# Binder replacements along the exposed strand of a Mov34/MPN/PAD-1 family protein

## The tryptophan edge and the paired strand

A single tryptophan marked one edge of the site, the only one the starting binder touched on its target, a Mov34/MPN/PAD-1 family protein from Cyanophyceae. Structures and binding changes alike were computed by a model, not measured in the laboratory.

Target sequence: MMKASLTLQEHHYELLKELLQHDDGTEGAAYLLCGNSFIISDPWDRQEHHKFISYAVEKVPDEDVVSQSQLHITWKTDSFVKTLKQAKIRGLTVAIIHSHSDLLAFSEQDDLNEPDLVDLAKNRNGLDTNLLSLILMPSGEMIGRLSRKMCKV

Starting binder sequence: NEEEKEIIRERFRDELRDLKENFEEYLDDPDFDLDEKEEFDVEELSETEDIVFYEFENKKGDRLYLLEFEERENQ

A model of the two together, with the target as the first chain:
């Protein structure tokens, strides 16, 4: 059973909006480095709780971007690997965030890509490594999910 | 309704205490007002079946955002 939360500090949320919200609706991507802790029994519901807090925002560099439009963004993993190295050194968790123009949900393509990203994170940082996936809308709405379990694809 | 909002405020006060006690090293602004006695506004920015996203604003206008992920059954 998994419960998770992410606390975003105001300036990180505002920076993410600045980096990812494009006037023409083109999708963008960024990384969020997060502090983390684990509560074995949350007082409110007695469940395990993974807690995350925003620590730093890093843009996916333009040279990593392979293609982008109002419907997708695809990028090389070079910057993700660098970000994973920084996170490992500091004991942080990485969140991958991208924007959507219309859909407040993870797409089928997002679901297809996630196992490879989780595998890369675990291969670089250890089998216990978590990966957060986040989506930001033009409205400022957000959704997220935690990839704690390996999905066999 | 206001009773539901007060429950959310009480939960957020607990989150602020935890943040101050356990995450102080990650705070960019250590002067951010986390005083549990201070009243603050709560606004739900989005809700899906599995996720709730809140904005909390104190009287000074400082904000924090909380994204909660509920566990989903695999289908």
């Amino acid at each position: 059973m998994m419960k998770a939360s992410l606390t975003l500090q105001e300036h990180h949320y505002e920076l993410l909006k600045e980096l990812l919200q494009h006037d023409d609706g083109t999708e963008g991507a960024a990384y969020l480095l997060c502090g983390n802790s684990f509560i074995i029994s949350d007082p409110w519901d007695r469940q395990e709780h993974h807690k995350f807090i925003s620590y730093a925002v890093e843009k996916v560099p333009d040279e990593d971007v392979v293609s982008q439009s109002q419907l997708h963004i695809t990028w090389k993993t070079d910057s993700f690997v660098k970000t994973l190295k920084q996170a490992k050194i500091r004991g942080l968790t990485v969140a991958i965030i991208h924007s959507h123009s219309d859909l407040l949900a993870f797409s089928e393509q997002d679901d297809l890509n996630e196992p490879d990203l989780v595998d890369l994170a675990k291969n670089r940082n250890g089998l216990d490594t978590n990966l957060l996936s986040l989506i930001l809308m033009p409205s400022g709405e957000m959704i997220g999910r935690l990839s704690r379990k390996m999905c066999k694809v | 309704n206001e009773e539901e909002k007060e429950i959310i405020r009480e939960r957020f006060r607990d989150e602020l205490r935890d943040l101050k006690e356990n995450f102080e090293e990650y705070l960019d602004d250590p002067d951010f007002d986390l005083d549990e006695k201070e009243e603050f506004d709560v606004e739900e920015l989005s809700e899906t079946e599995d996720i709730v996203f809140y904005e909390f604003e104190n009287k000074k206008g400082d904000r924090l955002y909380l994204l909660e992920f509920e566990e989903r059954e695999n289908q």

That tryptophan, Trp44, met Glu10, Arg11 and Asp14 on the binder's helix. Further along the helix, binder Phe23 and Tyr26 lay against the target's Gly35, Ile53 and Tyr55. The binder's third strand paired, backbone to backbone, with the target strand running through Ala4, Leu6 and Leu8. The starting binder served as the first template.

The first candidate combined Leu27 to Ala, Leu64 to Tyr, Tyr65 to Ile and Glu71 to Ile. Its engagement with the target likely faded by a large margin, and the template was kept. On the third strand, Ile65 kept its backbone bond to the target's Leu8 and its contact with Tyr13 but lost Glu10, while Tyr64 added Thr7 to Gln9. Ile71 gave up backbone pairing with the target's Met2 for wider nonpolar contact, and Ala27 touched nothing. Losing the aromatic ring at 65 may have hurt, though four replacements came together.

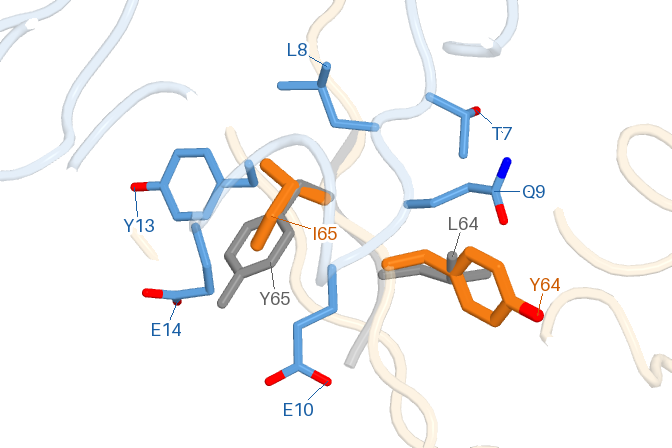
Close-up of Tyr65 to Ile and Leu64 to Tyr near the target's Thr7, Gln9, Glu10 and Tyr13, with old side chains gray, new ones orange and target residues blue. Here and below, any dashes link polar atoms that lie close in one sampled model; the discussion ignores those that don't recur across predictions.

The next candidate carried Asp18 to Gly, Phe23 to Ile, Tyr65 to Gly and Glu68 to Phe. It was predicted to bind far less strongly, so the template stood. Asp18 had formed a salt bridge with the target's Lys51, Phe23 had covered Gly35 through Ser37 and Ile53, and Tyr65 had met Glu10 and Tyr13. The model could not place the altered binder reliably, so no new contacts can be described. Glycine removes the whole side chain at 65, a plausible but unisolated contributor.

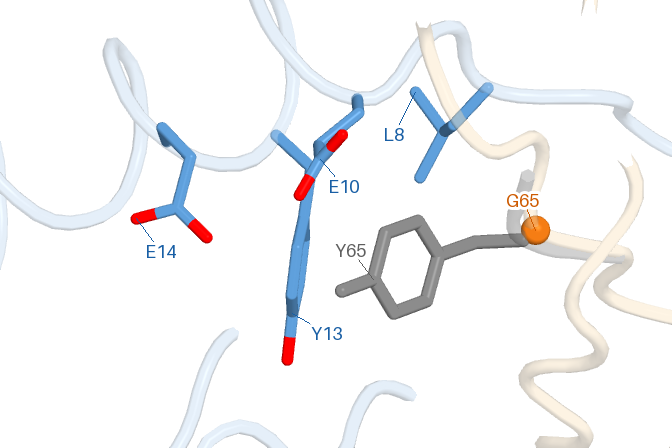
Close-up of Tyr65 to Gly near the target's Leu8, Glu10 and Tyr13.

## The chain end, the helix and the loop

A single replacement followed at the binder's last residue, Gln75 to Asn. No real change in binding was predicted, and the template was retained. Neither side chain had a steady partner on the target, which fits the flat result.

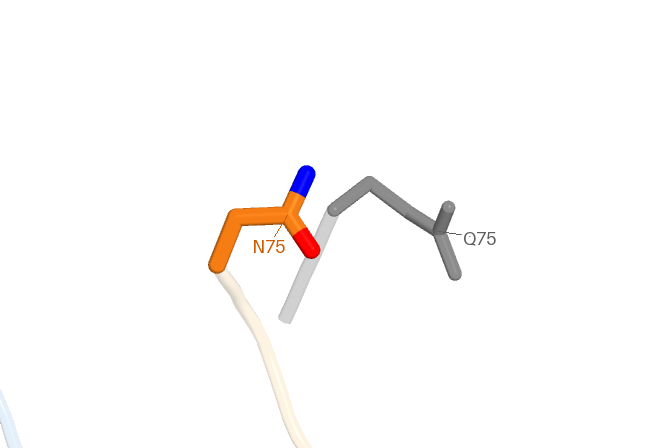
Close-up of Gln75 to Asn, with the old binder laid onto the new pose and no target residue near enough to be drawn.

Four helix replacements came next: Glu10 to Asp, Leu19 to Pro, Phe23 to Leu and Tyr26 to Phe. Relative to the template, they were predicted to make a poorer binder, and they were not carried forward. Asp10 still met the target's Trp44, and Phe26 kept its backbone bond to Gln9. Leu23 lost Ser37, and Pro19 lost Ile53. Proline fits poorly within a helix, so it may have contributed, but the set does not isolate it.

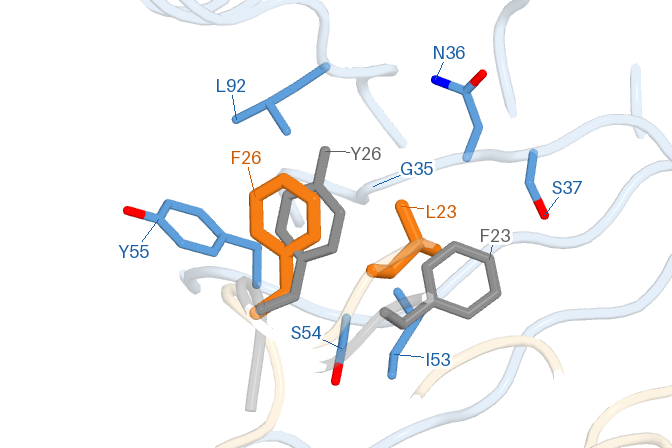
Close-up of Tyr26 to Phe and Phe23 to Leu near the target's Gly35, Ser37, Ile53 and Tyr55.

On the third strand, Phe69 to Thr was tried alone. Engagement with the target likely remained about steady, and the template did not change. Phe69 had covered the target's Ala4, Leu132, Gly144 and Arg145; the smaller, more polar threonine kept only the backbone pairing with Ala4. That surviving pairing may have helped to offset the lost packing.

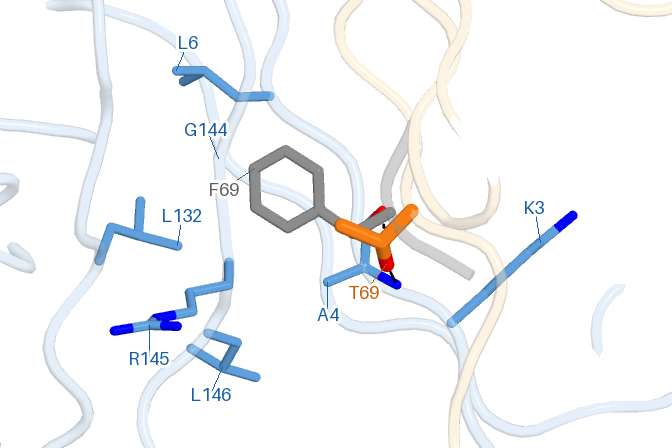
Close-up of Phe69 to Thr near the target's Ala4, Leu132, Gly144 and Arg145.

Another candidate joined Glu10 to Leu, Arg11 to Ile, Phe23 to Leu and Asp28 to Asn. It was predicted to bind less strongly, leaving the template in place. Contact with the target's Trp44 vanished at 10 and 11, and also at the unaltered Asp14. Leu23 kept only Ile53, while Asn28 lost the bonds to Gln9 and His11. The combined loss of polar and nonpolar contacts is a likely reason, with no single replacement to blame.

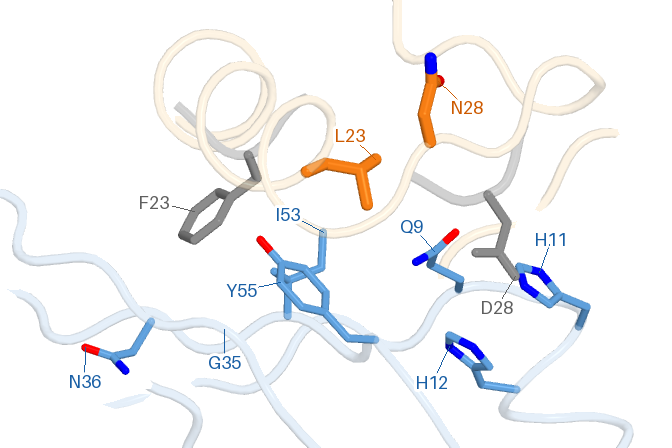
Close-up of Phe23 to Leu and Asp28 to Asn near the target's Gln9, His11, Asn36 and Ile53.

## The second strand, the helix start and the rim

Ile51 to Ser, on the binder's second strand, was tested by itself. An increase in binding was predicted, and Ser51 entered the template. Isoleucine had rested on the target's Ile143. Serine kept that contact and added a side-chain hydrogen bond to the backbone of Gly144, a polar partner isoleucine could not satisfy. That added bond probably explains the gain.

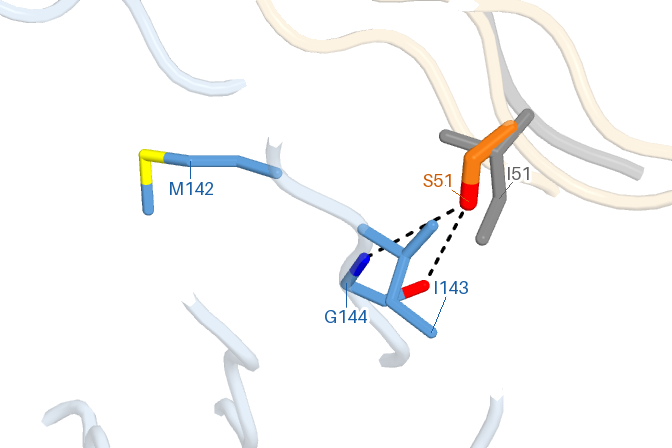
Close-up of Ile51 to Ser near the target's Met142, Ile143 and Gly144.

With Ser51 in place, Arg11 to Asn was tried at the start of the helix. Relative to the new template, it was predicted to make a roughly equivalent binder, and Arg11 stayed. Arginine had touched the target's Trp44 while sitting near the like-charged Lys3. Asparagine reached neither, so the lost contact and the relieved repulsion may have balanced.

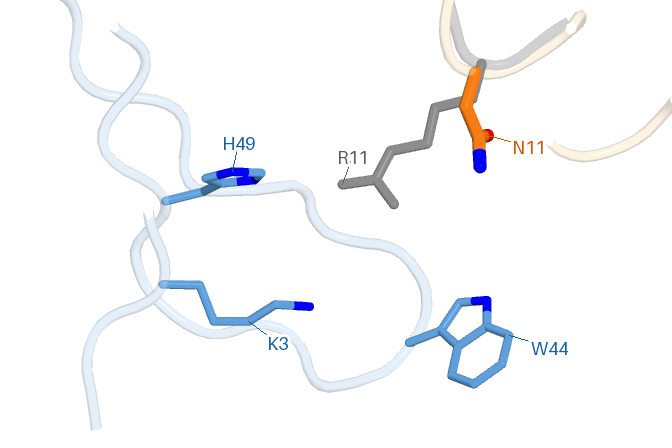
Close-up of Arg11 to Asn near the target's Lys3, Trp44 and His49.

The following candidate held Arg11 to Met, Asp14 to Glu, Leu27 to Gln and Phe69 to Leu. Its engagement with the target likely faded, and the template was kept. Met11 and Glu14 lost Trp44, and Gln27 lost Ile53. Leu69 kept its pairing with Ala4 but gave up Leu132, Arg145 and Leu146. Elsewhere, the backbone bonds from Tyr26 and Asp28 to the target's Gln9 disappeared, which may have outweighed a new bond from Glu15 to Thr7.

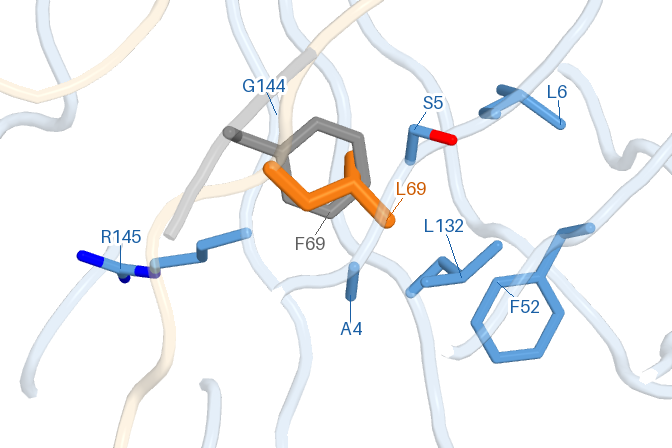
Close-up of Phe69 to Leu near the target's Ala4, Leu6, Leu132 and Arg145.

Next, Tyr26 to Ala, Leu66 to Gly, Glu68 to Ser and Glu71 to Met were combined. The resulting binder was predicted to bind less strongly, and the template stood. Ala26 kept the target's Tyr55 but lost Gly35, Ile53, Leu92 and the backbone bond to Gln9. Met71 preserved the pairing with Met2 but, being uncharged, lost the salt bridge to Arg148. Positions 66 and 68 changed little. The smaller side chain at 26 and the lost charge at 71 are both plausible causes, not separable here.

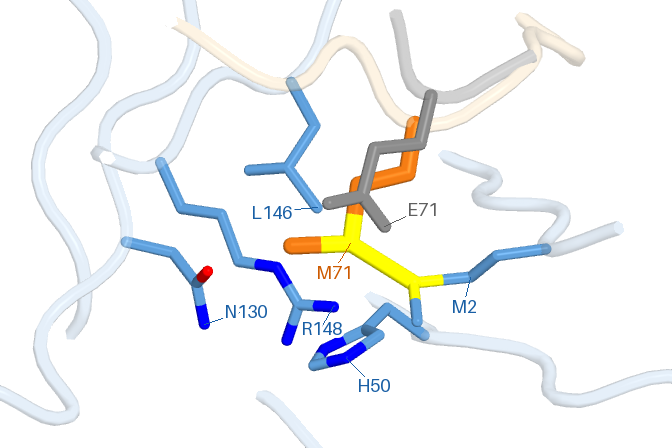
Close-up of Glu71 to Met near the target's Met2, Leu146 and Arg148.

Leu64 to Glu was then tried alone on the third strand. A decrease in binding was predicted, so Leu64 remained. Leucine had packed against the target's Gln9; glutamate merely came near Thr7, Leu8 and Gln9. A charged side chain probably suits this contact less well than a nonpolar one.

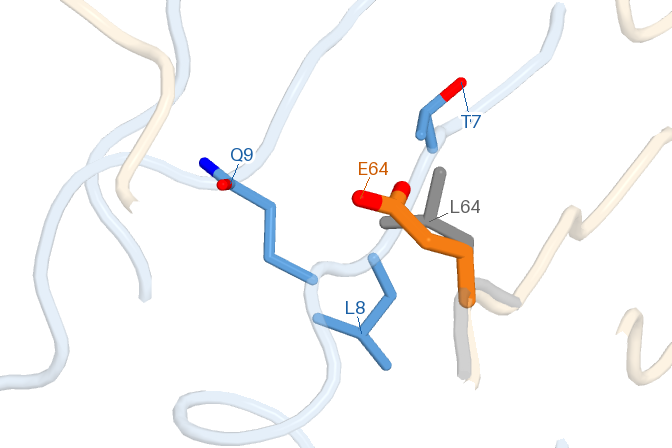
Close-up of Leu64 to Glu near the target's Thr7, Leu8 and Gln9.

## The helix-end loop and its neighbors

Asp28 to Glu was joined by Leu66 to Val, Glu70 to Tyr and Asn74 to Glu. Relative to the template, this was predicted to make an approximately equivalent binder, and nothing was carried forward. Glu28 kept the backbone bond to the target's Gln9 and reached His11 and His12. Val66 packed against Thr7, Tyr70 found no partner, and Glu74 lost the hydrogen bond to Glu114. These gains and losses may have offset one another.

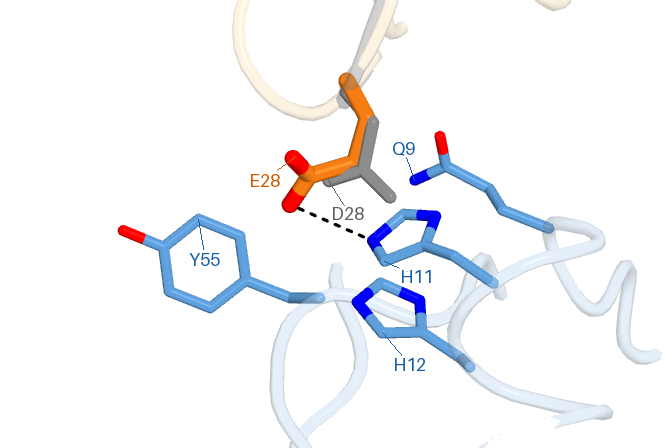
Close-up of Asp28 to Glu near the target's Gln9, His11, His12 and Tyr55.

At the same loop position, Asp28 to His was tested singly. Engagement with the target likely remained about steady, and Asp28 was retained. Histidine kept the backbone bond to Gln9 and moved its side-chain contact to His11. Because the bond came from the backbone, side-chain identity may have mattered little.

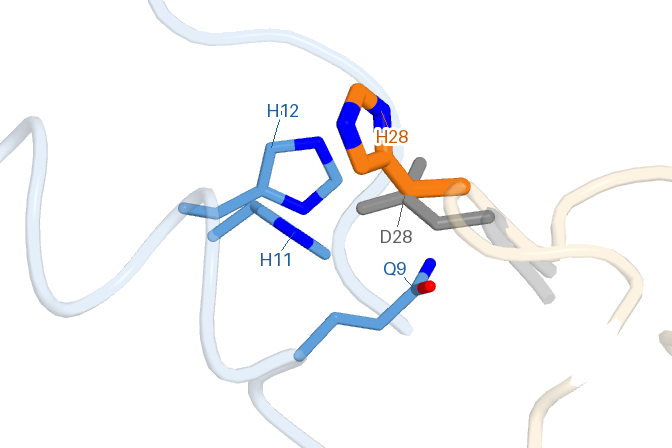
Close-up of Asp28 to His near the target's Gln9, His11 and His12.

A further candidate brought together Leu19 to Ile, Asp28 to Ile, Phe53 to Leu and Glu70 to Thr. It was predicted to bind about as strongly, and the template was unchanged. Ile19 kept the target's Thr7 but lost Ile53; Ile28 kept the backbone bond to Gln9. On the second strand, the smaller Leu53 lost Leu8 and Tyr13 but held Glu141 and Met142. The contacts do not show clearly what compensated.

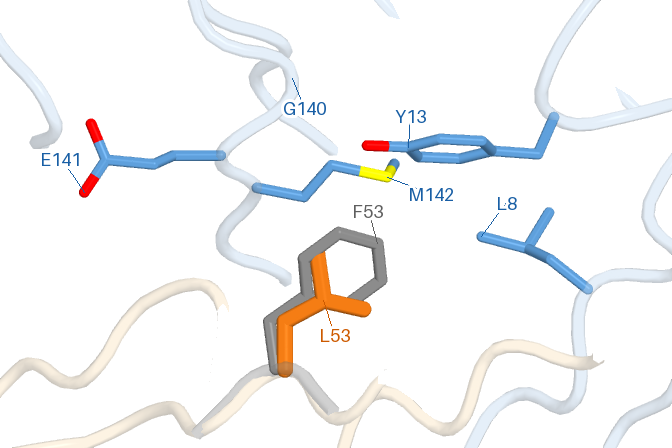
Close-up of Phe53 to Leu near the target's Leu8, Tyr13, Glu141 and Met142.

Ser51 to Glu, Phe53 to Trp, Phe69 to Leu and Glu70 to Leu formed the next set. A decrease in binding was predicted, and the template stayed as it was. Glu51 retained both the contact with Ile143 and the bond to the backbone of Gly144, while Trp53 lost only Glu141. Leu69 lost Ser5, Leu132 and Leu146. Unaltered Ser46 and Thr48 also lost contacts with Met142 and Leu104, so the cause remains unresolved.

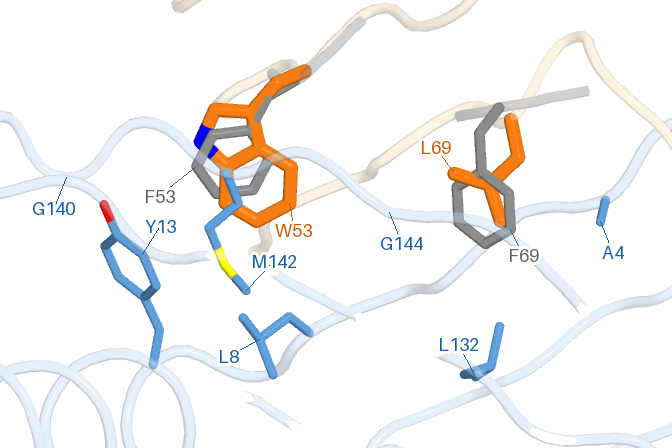
Close-up of Phe69 to Leu and Phe53 to Trp near the target's Ala4, Tyr13, Leu132 and Met142.

## The fourth strand and the helix face

Glu15 to Val, Asp28 to Ala, Asp50 to Asn and Asn74 to Ile were introduced together. Relative to the template, they were predicted to make a better binder, and all four were carried forward. Val15 packed on the target's Thr7, Ala28 preserved the bond to Gln9, and Asn50 touched nothing, as before. Ile74 exchanged a hydrogen bond to Glu114 for contact with Pro115, Val118 and Lys149, plus backbone pairing with Arg148. Nonpolar isoleucine suits Pro115 and Val118, a probable but unisolated contribution.

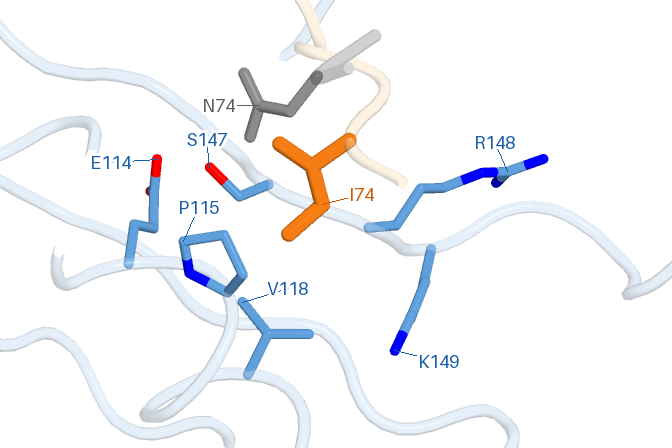
Close-up of Asn74 to Ile near the target's Glu114, Pro115, Val118 and Lys149.

Onto that template went Leu19 to Ile, Asn22 to Glu, Arg63 to Lys and Glu70 to Gly. Engagement with the target likely intensified, and this set too was carried forward. Ile19 still covered Ile53, and Glu22 gained a hydrogen bond to Ser37. Lys63 kept its contact with Glu10 but lost a backbone bond there. Gly70 gained backbone pairing with Leu146, and unaltered Asp18 regained its salt bridge to Lys51. The added polar contacts may explain the gain as a group.

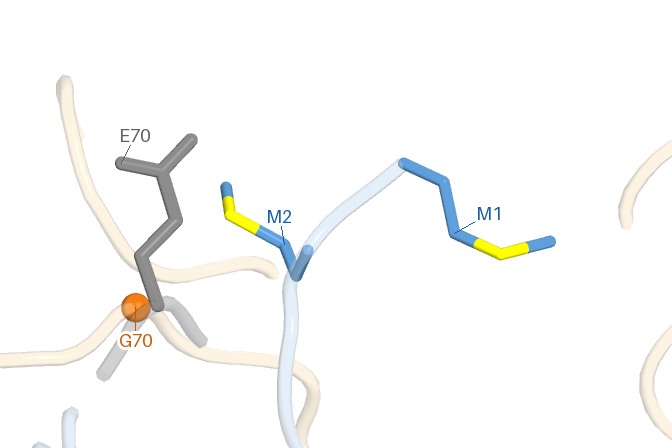
Close-up of Glu70 to Gly near the target's Met1 and Met2.

Leu67 to Ala was tested alone on the third strand. It was predicted to bind about as strongly, and Leu67 remained. The small alanine lost the target's Met142 and Ile143 but kept backbone pairing with Leu6, which may have limited the effect.

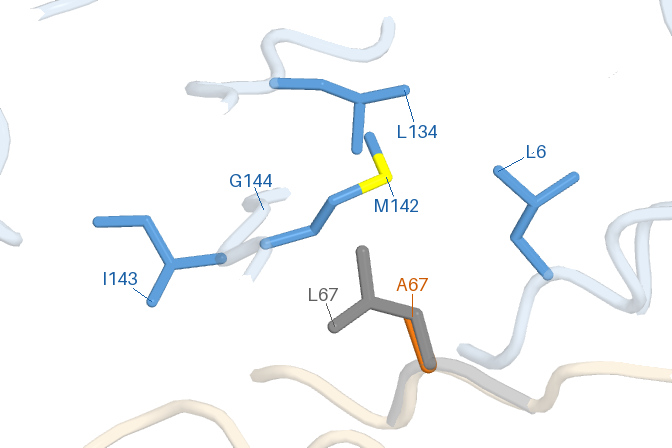
Close-up of Leu67 to Ala near the target's Leu6, Met142 and Ile143.

Another set contained Glu25 to Asp, Val52 to Leu, Phe69 to Val and Ile74 to Arg. A decrease in binding was predicted, and the template was kept. Leu52 gained Met2, and Asp25 changed little. Val69 kept its backbone bonds but lost Ser5, Leu6, Leu132 and Leu146. Arg74 lost Val118, Lys149 and the pairing with Arg148. Its charge suits that nonpolar contact poorly, a likely but unisolated factor.

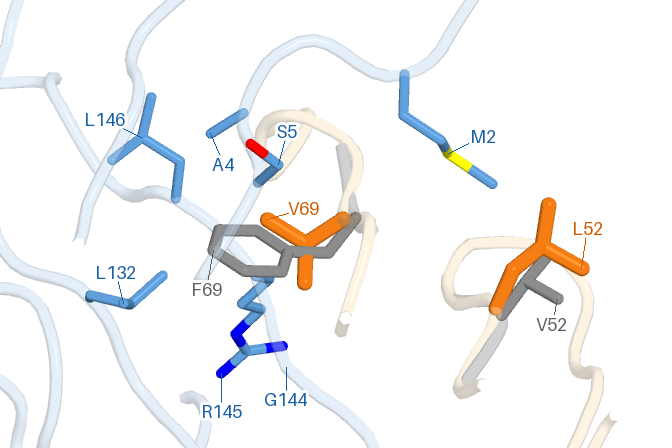
Close-up of Phe69 to Val and Val52 to Leu near the target's Met2, Ala4, Leu132 and Leu146.

## The complete interface

The best design overall was the template carrying Ile19, Glu22, Lys63 and Gly70 in addition to Val15, Ala28, Asn50, Ser51 and Ile74. It was predicted to bind far better than the starting binder.

Final binder sequence: NEEEKEIIRERFRDVLRDIKEEFEEYLADPDFDLDEKEEFDVEELSETENSVFYEFENKKGDKLYLLEFGEREIQ

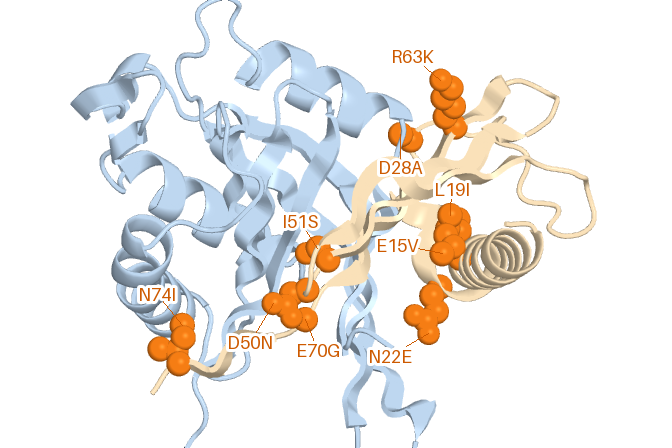
The whole final complex, with the target pale blue, the binder pale orange and side chains that differ from the start shown as orange spheres.

## What this target wants from a binder

The predictions favored a strand paired with the target's Lys3 to Leu8, flanked by a helix over Gly35 to Ser37 and Ile53. Tyr65 deserves to be kept: both sets that replaced it were predicted to fare far worse, though neither isolated it. Position 64 favored nonpolar leucine over glutamate, and position 51 favored serine over isoleucine, each in a single test. Positions 67 and 69 tolerated smaller side chains when tested alone, with backbone pairing intact.

At 74, a nonpolar side chain facing Pro115 and Val118 appeared in a better set and arginine in a worse one, which is suggestive only. Large nonpolar or aromatic side chains at 23 and 26, an acid at 71 facing Arg148, and the pairing made by Gly70 are reasonable to preserve, with the same doubt. Position 28 accepted several side chains while its backbone bond to Gln9 lasted. The predictions advise against proline at 19 and against replacements that cost the bonds to Gln9, though these too were seen only in combination.